The starting design is a nanobody whose CDR2 and CDR3 loops are modelled against the helices and an adjoining strand of a bacterial RelE/ParE family toxin, from a type II toxin-antitoxin system. All structures and binding outcomes here are computer predictions, not measurements.

Target: MVGPGYEVEFRPEAQRDLAAQDKRVAQLVIDRIRWLAEHFDEIRPEPLRGRAWRGVFKLRAGAYRVLYTVSRERRIVSVHRVGHRKDIYRAG

Starting nanobody: QVQLQESGGGLVQAGGSLRLSCAASGSTLSDYSVGWYRQAPGKQRELVAVIIYNLKLYADSVKGRFTISRDNAKNTVYLQMDSLRPEDTAVYYCNANEYGSPDLDYWGQGTQVTVSS

Structure prediction before any mutation:
């Protein structure tokens, strides 16, 4: 049984990242984020490796990645960045 | 380049409703993400709501009371504000960022919303 989903918030940089994508990519990514938030209690988040990324998780959306954090207490998924897997781990 | 004109502000009693309009000219607003921001005296401008493609986002303080919508035929984005509170008093601004070039943003001049108790 699917429980109540998580709320999604987008940090300003993630909003800019989404607006930079063409429509098809943006829709794919948005749909994956909504799925993640709706089913968060049922999945095992994939953490990023490395000390600089502690507490940050990734979600795959085709060739694209979504970097996020989560507050289980507030039931919020906070999206930090969206981008192509080749680009997203570089400091912007 | 797009020009934005907000309208629909005014004085309203607490618990009342207003609908703000952001009408665009010079470009097709469907090519932009569009947001509503507000600034109360002595405060920083804050995001109220934004529409990015099919995604609608709201500040926590307005969830359940405000609704953003887009009418592409009228080249206009709306903010429906229900159950207004005195703390919603602010100048409301429309902002548009062109998809694919998000560093290019455009702002309207703002419309005053005043909610009296």
């Amino acid at each position: 049984m699917v429980g109540p989903g998580y709320e999604v918030e987008f940090r300003p940089e993630a909003q800019r990242d989404l607006a930079a994508q063409d429509k098809r990519v943006a829709q794919l990514v948005i749909d994956r984020i909504r799925w993640l938030a709706e089913h968060f209690d049922e999945i095992r988040p994939e953490p990023l490796r490395g000390r600089a990324w502690r507490g940050v998780f990734k979600l795959r959306a085709g060739a694209y990645r979504v970097l996020y954090t989560v507050s289980r207490e507030r039931r919020i998924v906070s999206v930090h960045r969206v981008g192509h897997r080749k680009d997203i781990y570089r400091a912007g | 380049q797009v020009q934005l004109q907000e309208s629909g502000g005014g004085l309203v009693q607490a618990g009342g409703s207003l609908r703000l309009s952001c009408a665009a000219s010079g470009s097709t607003l469907s090519d932009y993400s569009v947001g509503w921001y507000r600034q109360a005296p002595g405060k920083q401008r804050e995001l109220v709501a934004v529409i990015i493609y099919n995604l609608k986002l709201y500040a926590d303080s307005v969830k359940g009371r405000f609704t953003i919508s887009r009418d592409n035929a009228k080249n206009t984005v709306y903010l429906q504000m229900d159950s207004l509170r005195p703390e919603d008093t602010a100048v409301y601004y429309c902002n548009a960022n062109e998809y694919g070039s998000p560093d290019l943003d455009y702002w309207g001049q703002g419309t005053q919303v005043t909610v009296s108790s």

Numbering is sequential along each chain, not by an antibody scheme. In CDR2, Leu55 and Leu57 lie against target Phe10, while Tyr53 and Asn54 hydrogen-bond to the target's Gln21 backbone and Arg34, respectively. In CDR3, Tyr99, Gly100 and Pro102 cover target Ala19 and Ala20, and Asp103 forms a salt bridge with target Arg16. Each candidate carries mutations made on the incumbent, the best design so far, and is compared with it.

## Candidate 1: position 28

The variant with asparagine in place of Thr28 is predicted to bind worse and is dropped. This CDR1 threonine has no stable contact with the toxin, so contacts do not explain the result.

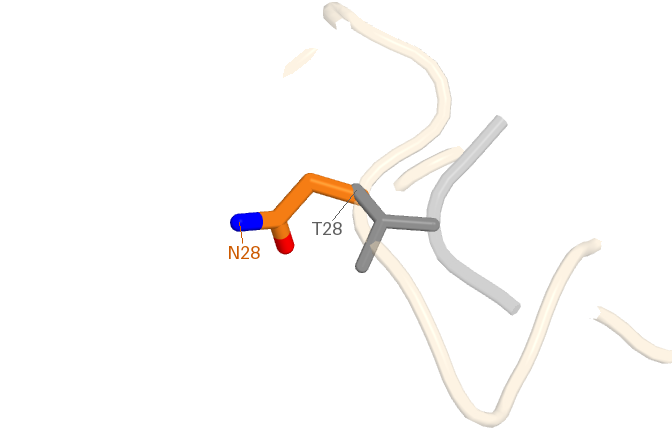
Asparagine (orange) in place of Thr28 (gray), with no target residue (blue in these close-ups) near enough to draw. Throughout, dashed lines are the polar contacts of just the one model drawn; the discussion ignores those that don't recur across predictions.

## Candidate 2: positions 33 and 99

For alanine in place of Ser33 and tryptophan in place of Tyr99, predicted binding is lower. Ser33 in CDR1 grazes target Ala19, and Tyr99 rests on it. The variant cannot be placed reliably; either the missing hydroxyl or the larger ring could be responsible.

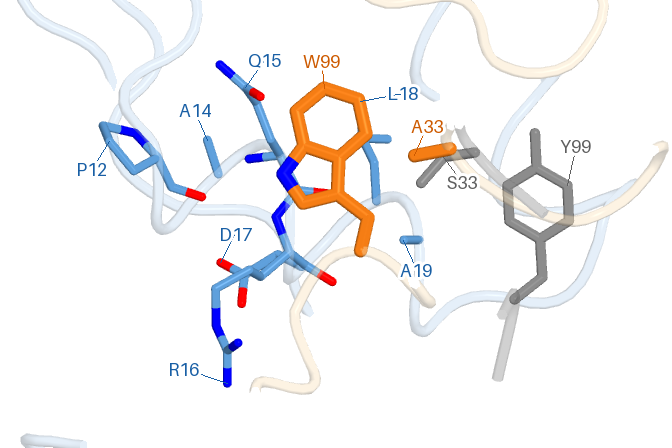
Alanine in place of Ser33 and tryptophan in place of Tyr99, overlaid on the incumbent's pose near target Gln15 and Ala19.

## Candidate 3: positions 33 and 103

If the binder takes on isoleucine in place of Ser33 and tryptophan in place of Asp103, its predicted engagement is impaired. Its position becomes uncertain. Tryptophan cannot reproduce the salt bridge to target Arg16, though isoleucine's bulk near target Ala19 may also matter.

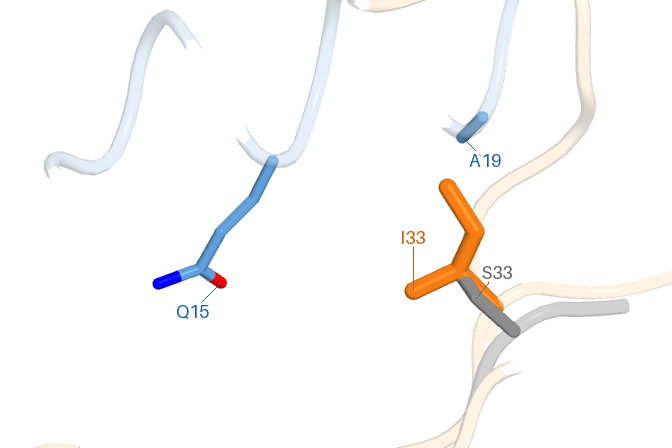
Isoleucine in place of Ser33, overlaid on the incumbent's pose beside target Gln15 and Ala19.

## Candidate 4: positions 54 and 99

The variant with glycine in place of both Asn54 and Tyr99 is expected to bind worse. No dependable arrangement emerges. Glycine cannot cover target Ala19 as tyrosine does, and might loosen the backbone that bonds to target Arg34.

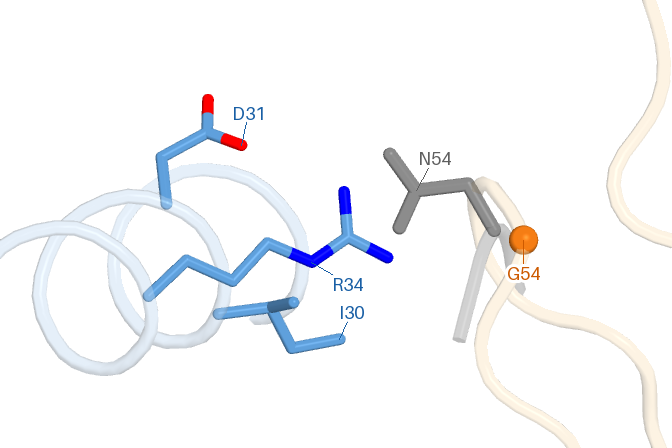
Glycine in place of Asn54, near target Ile30, Asp31 and Arg34.

## Candidate 5: position 57

For aspartate in place of Leu57, computed binding is lower. Leucine lies against target Phe10 and Gln15, whereas the variant has no clear placement. A charge probably sits poorly beside that aromatic ring and near target Glu9.

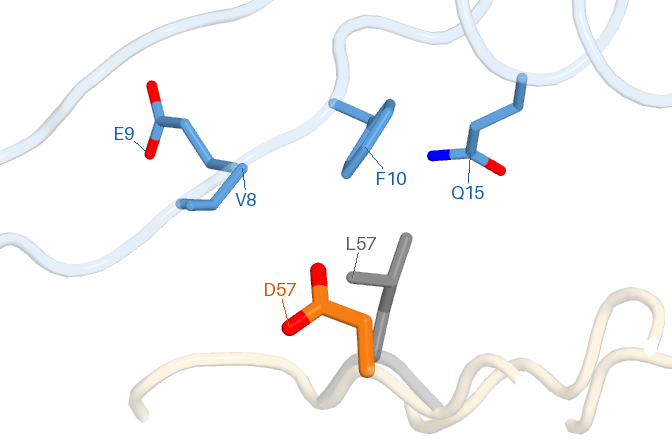
Aspartate in place of Leu57, overlaid on the incumbent's pose by target Glu9, Phe10 and Gln15.

## Candidate 6: positions 57 and 102

With aspartate in place of Leu57 and alanine in place of Pro102, engagement will likely be impaired. The pose is again unresolved. Proline rests on target Ala20, but aspartate alone is already unfavorable, so this says little about proline.

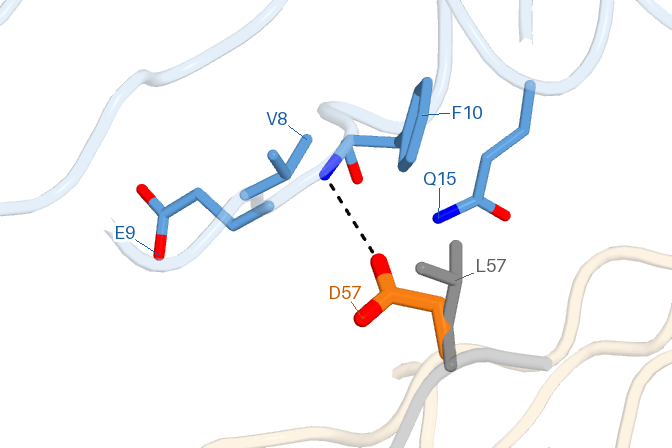
Aspartate in place of Leu57, near target Val8, Glu9, Phe10 and Gln15.

## Candidate 7: position 57

The variant with glycine in place of Leu57 is predicted to bind far better and becomes the incumbent. Glycine only skims target Val8, Glu9 and Phe10, and Tyr53 loses its bond to target Gln21. However, Ser33 and framework Tyr37 now hydrogen-bond to target Gln15, and Tyr37 meets target Pro12. Removing the side chain apparently lets the binder settle more snugly: a residue can make contacts while obstructing better ones.

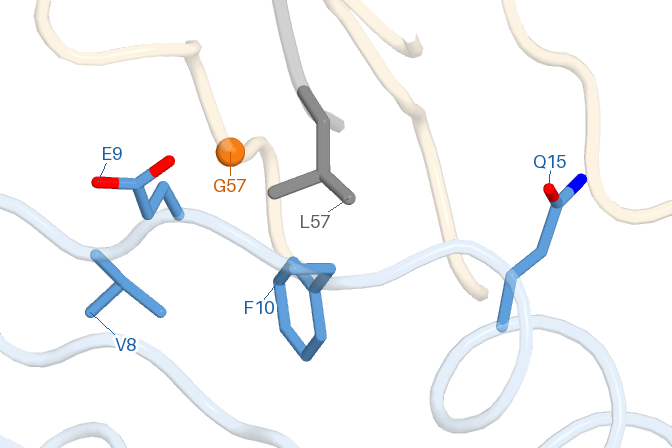
Glycine in place of Leu57, beside target Val8, Glu9, Phe10 and Gln15.

## Candidate 8: positions 56 and 105

For phenylalanine in place of Lys56 and glutamate in place of Asp105, predicted binding is higher, and both carry forward. Position 56 brushes target Val8 before and after. In CDR3, the longer glutamate forms a salt bridge with target Arg16, which aspartate scarcely reaches. That is a plausible explanation, though neither mutation is tested alone.

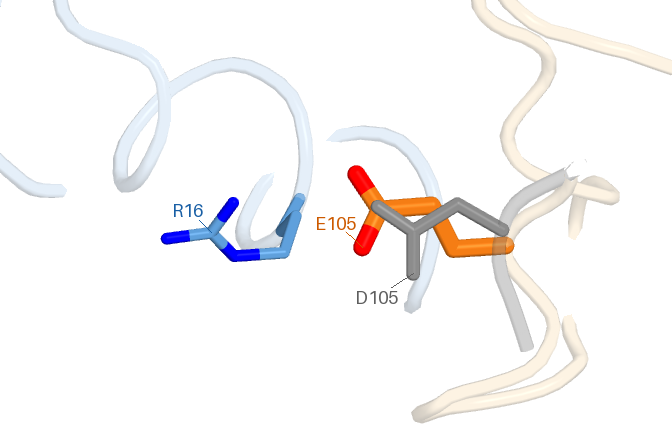
Glutamate in place of Asp105, beside target Arg16.

## Candidate 9: positions 98 and 99

If the binder takes on glutamine in place of Glu98 and aspartate in place of Tyr99, its predicted engagement is severely impaired. No reliable pose remains. Glu98 only grazes target Ala19, so swapping the ring that covers this nonpolar residue for a charge is the likelier, unproven, cause.

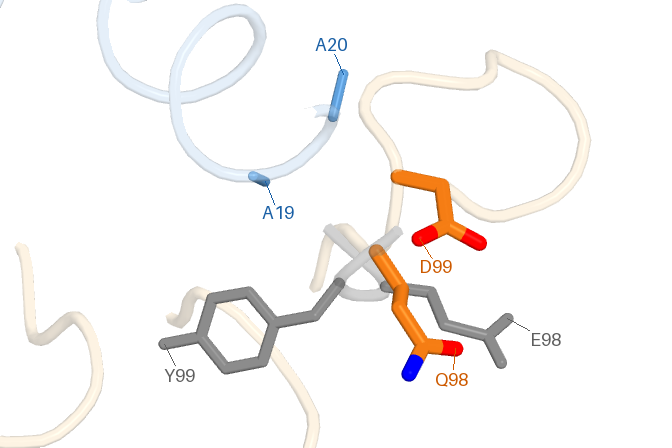
Glutamine in place of Glu98 and aspartate in place of Tyr99, overlaid on the incumbent's pose by target Ala19 and Ala20.

## Candidate 10: positions 33 and 101

The variant with glycine in place of Ser33 and threonine in place of Ser101 is expected to bind far worse. Position 33 gives up its hydrogen bonding to target Gln15, and Ile52 loses contact with target Phe10 and Ile30. Position 101 stays peripheral, so the missing hydroxyl at 33 is the stronger suspect.

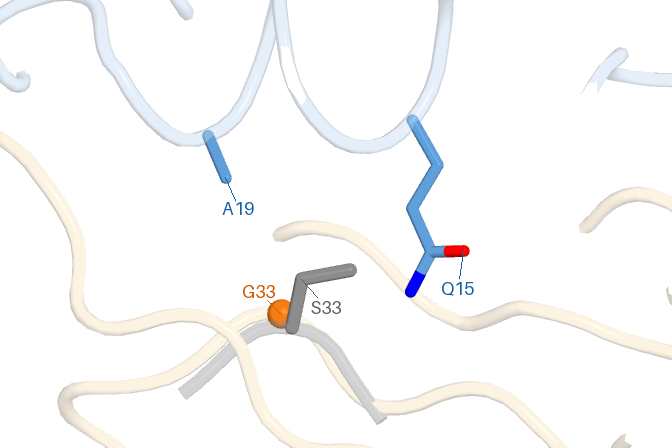
Glycine in place of Ser33, near target Gln15 and Ala19.

## Candidate 11: positions 33 and 58

For threonine in place of Ser33 and isoleucine in place of Tyr58, computed binding is higher, making this the incumbent. Threonine keeps a hydrogen bond to target Gln15 and, with its extra methyl, rests against target Ala19. Isoleucine retains the backbone bond to target Val8 and adds contact with target Glu7. Either may help.

Elsewhere, Ser30 and Asp31 engage target Lys23, and Leu55 reaches target Val8. Tyr53 leaves target Lys23 and Ala26, and Tyr99 leaves target Ala19.

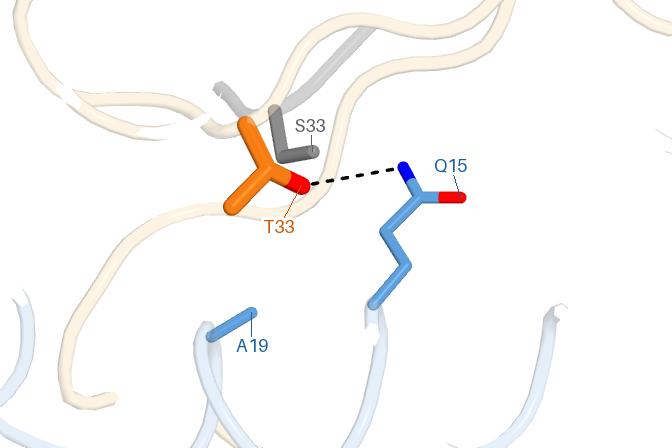
Threonine in place of Ser33, beside target Gln15 and Ala19.

## Candidate 12: position 100

With threonine in place of Gly100, engagement will likely be greatly impaired. Glycine bonds backbone to backbone with target Ala19 and Gln21, while the variant has no trustworthy pose. So close an approach probably leaves no room for a side chain.

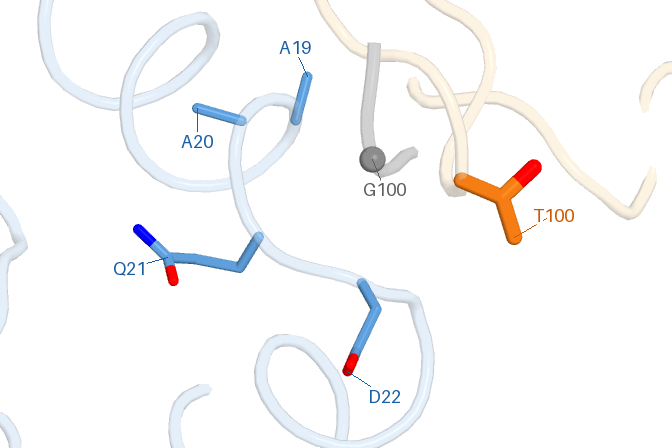
Threonine in place of Gly100, overlaid on the incumbent's pose by target Ala19 through Asp22.

## Candidate 13: position 95

The variant with aspartate in place of Asn95 is predicted to bind far worse. Asparagine, at the base of CDR3, hydrogen-bonds to target Gln15; the variant cannot be positioned with confidence. Aspartate is similar in shape but lacks the amide donor and may bury a charge.

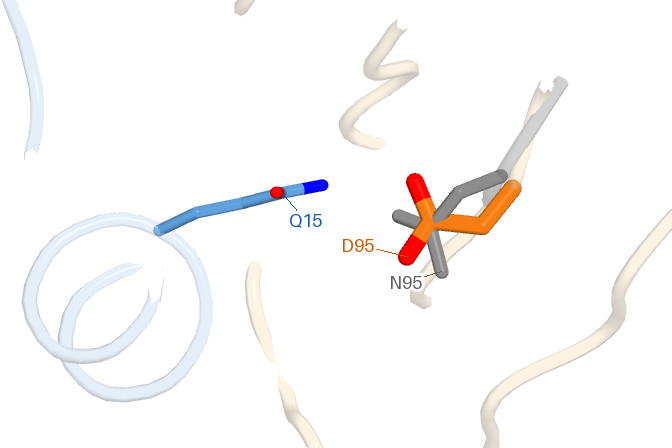
Aspartate in place of Asn95, overlaid on the incumbent's pose beside target Gln15.

## Candidate 14: positions 58 and 99

For tyrosine in place of Ile58 and leucine in place of Tyr99, predicted binding is much lower. The restored tyrosine loses target Glu7 and the backbone bond to target Val8. Tyr99 by now spans target Lys23 and Ala26, but leucine reaches only Ala26. The backbone bonds from Ser30 and Asn54 also go. Since Tyr58 bonds to Val8 in an earlier incumbent, the reversion alone may not explain this.

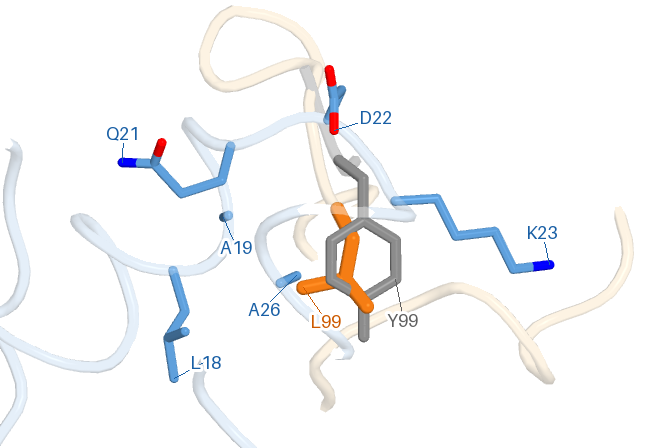
Leucine in place of Tyr99, near target Lys23 and Ala26.

## Candidate 15: positions 53 and 57

If the binder takes on alanine in place of Tyr53 and asparagine in place of Gly57, its predicted engagement is sharply impaired. Alanine keeps target Gln27 but loses Ile30, and asparagine, like glycine, only skims target Val8 and Phe10. Despite new contacts from Ile52 and Tyr99, both Thr33 and Tyr37 lose their bonds to target Gln15. This roughly reverses Candidate 7, suggesting that a side chain at 57 interferes, although the lost ring may contribute.

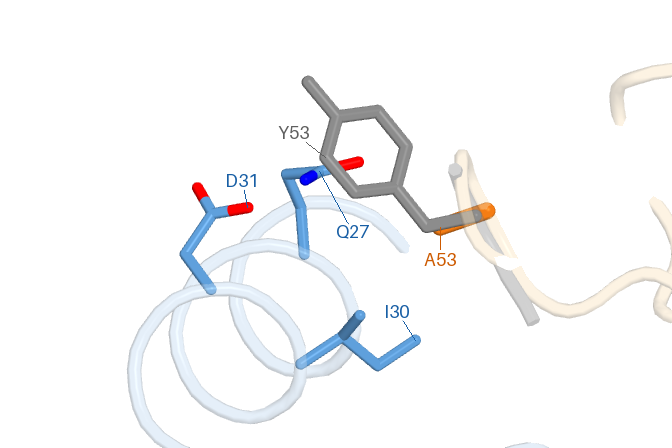
Alanine in place of Tyr53, near target Gln27, Ile30 and Asp31.

## Candidate 16: position 33

The variant with glutamine in place of Thr33 is expected to bind worse. Glutamine keeps the contacts with target Gln15 and Ala19 and even bonds to the target's Leu18 backbone. Yet Ser30, Tyr37 and Val50 lose contacts with target Lys23, Pro12 and Gln15, respectively. The longer side chain seems to gain locally at its neighbors' expense.

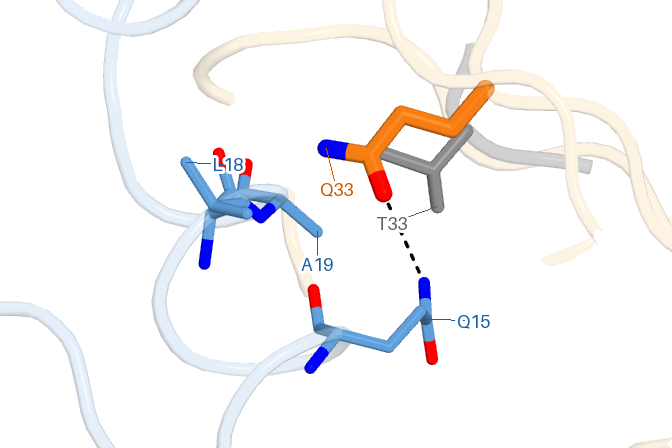
Glutamine in place of Thr33, beside target Gln15, Leu18 and Ala19.

## Candidate 17: positions 30 and 54

For aspartate in place of Ser30 and histidine in place of Asn54, computed binding is much lower. Ser30's backbone bonds to target Lys23, and Asn54 holds target Arg34 through both backbone and side chain. The variant's placement is unclear; histidine may fit poorly against arginine, but the mutations cannot be separated.

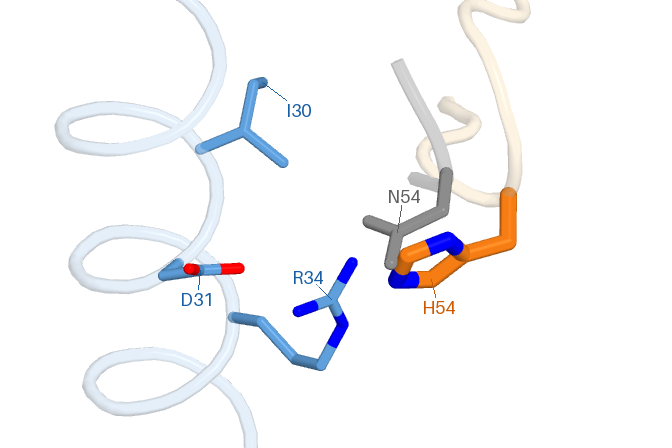
Histidine in place of Asn54, overlaid on the incumbent's pose by target Ile30, Asp31 and Arg34.

## Candidate 18: position 100

With glutamine in place of Gly100, engagement will likely be severely impaired. As with threonine, no credible pose replaces the backbone pairing with target Ala19 and Gln21. This turn appears to need glycine's small size or flexibility.

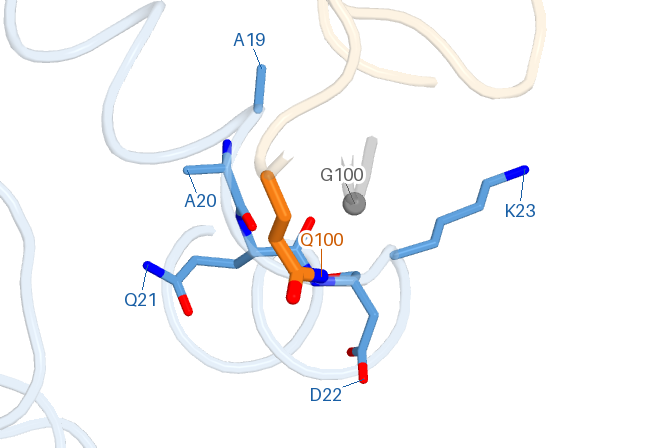
Glutamine in place of Gly100, overlaid on the incumbent's pose by target Ala19 through Lys23.

## What this target wants

The overall best is Candidate 11, with a confidently modelled interface and predicted binding far better than the start. It carries Thr33, Phe56, Gly57, Ile58 and Glu105.

Final nanobody: QVQLQESGGGLVQAGGSLRLSCAASGSTLSDYTVGWYRQAPGKQRELVAVIIYNLFGIADSVKGRFTISRDNAKNTVYLQMDSLRPEDTAVYYCNANEYGSPDLEYWGQGTQVTVSS

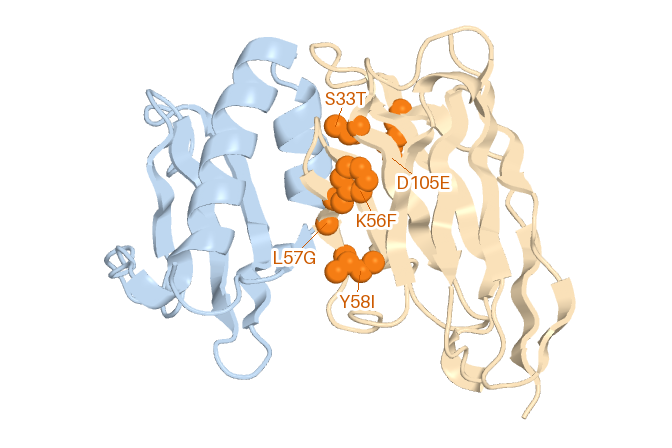
The final complex, with the target pale blue, the binder pale orange and side chains that differ from the start as orange spheres.

The predictions favor hydrogen-bonding partners around target Gln15: a small hydroxyl-bearing residue at binder position 33, tyrosine at 37 and a neutral amide at 95. Nonpolar Leu47, Val50, Ile52 and Leu55 cover target Phe10, with the last two extending to Ile30, while Ile58 pairs with the target strand at Val8. Glycine is favored at 57, apparently to let this face close, and at 100, for backbone pairing.

Around that core, the predictions favor keeping Tyr53 against target Gln27 and Ile30, Tyr99 against target Lys23 and Ala26, and Asn54 at target Arg34, though these are only mutated in combination. Binder Asp31 and Asp60 supply salt bridges to target Lys23 and Arg74. Glu105's bridge to target Arg16 is less certain, as it is not among the final design's main contacts.

The changes to avoid, by these predictions, are side chains at 57 or 100, negative charge at 95, a long side chain at 33, and any local gain that costs the surrounding contacts.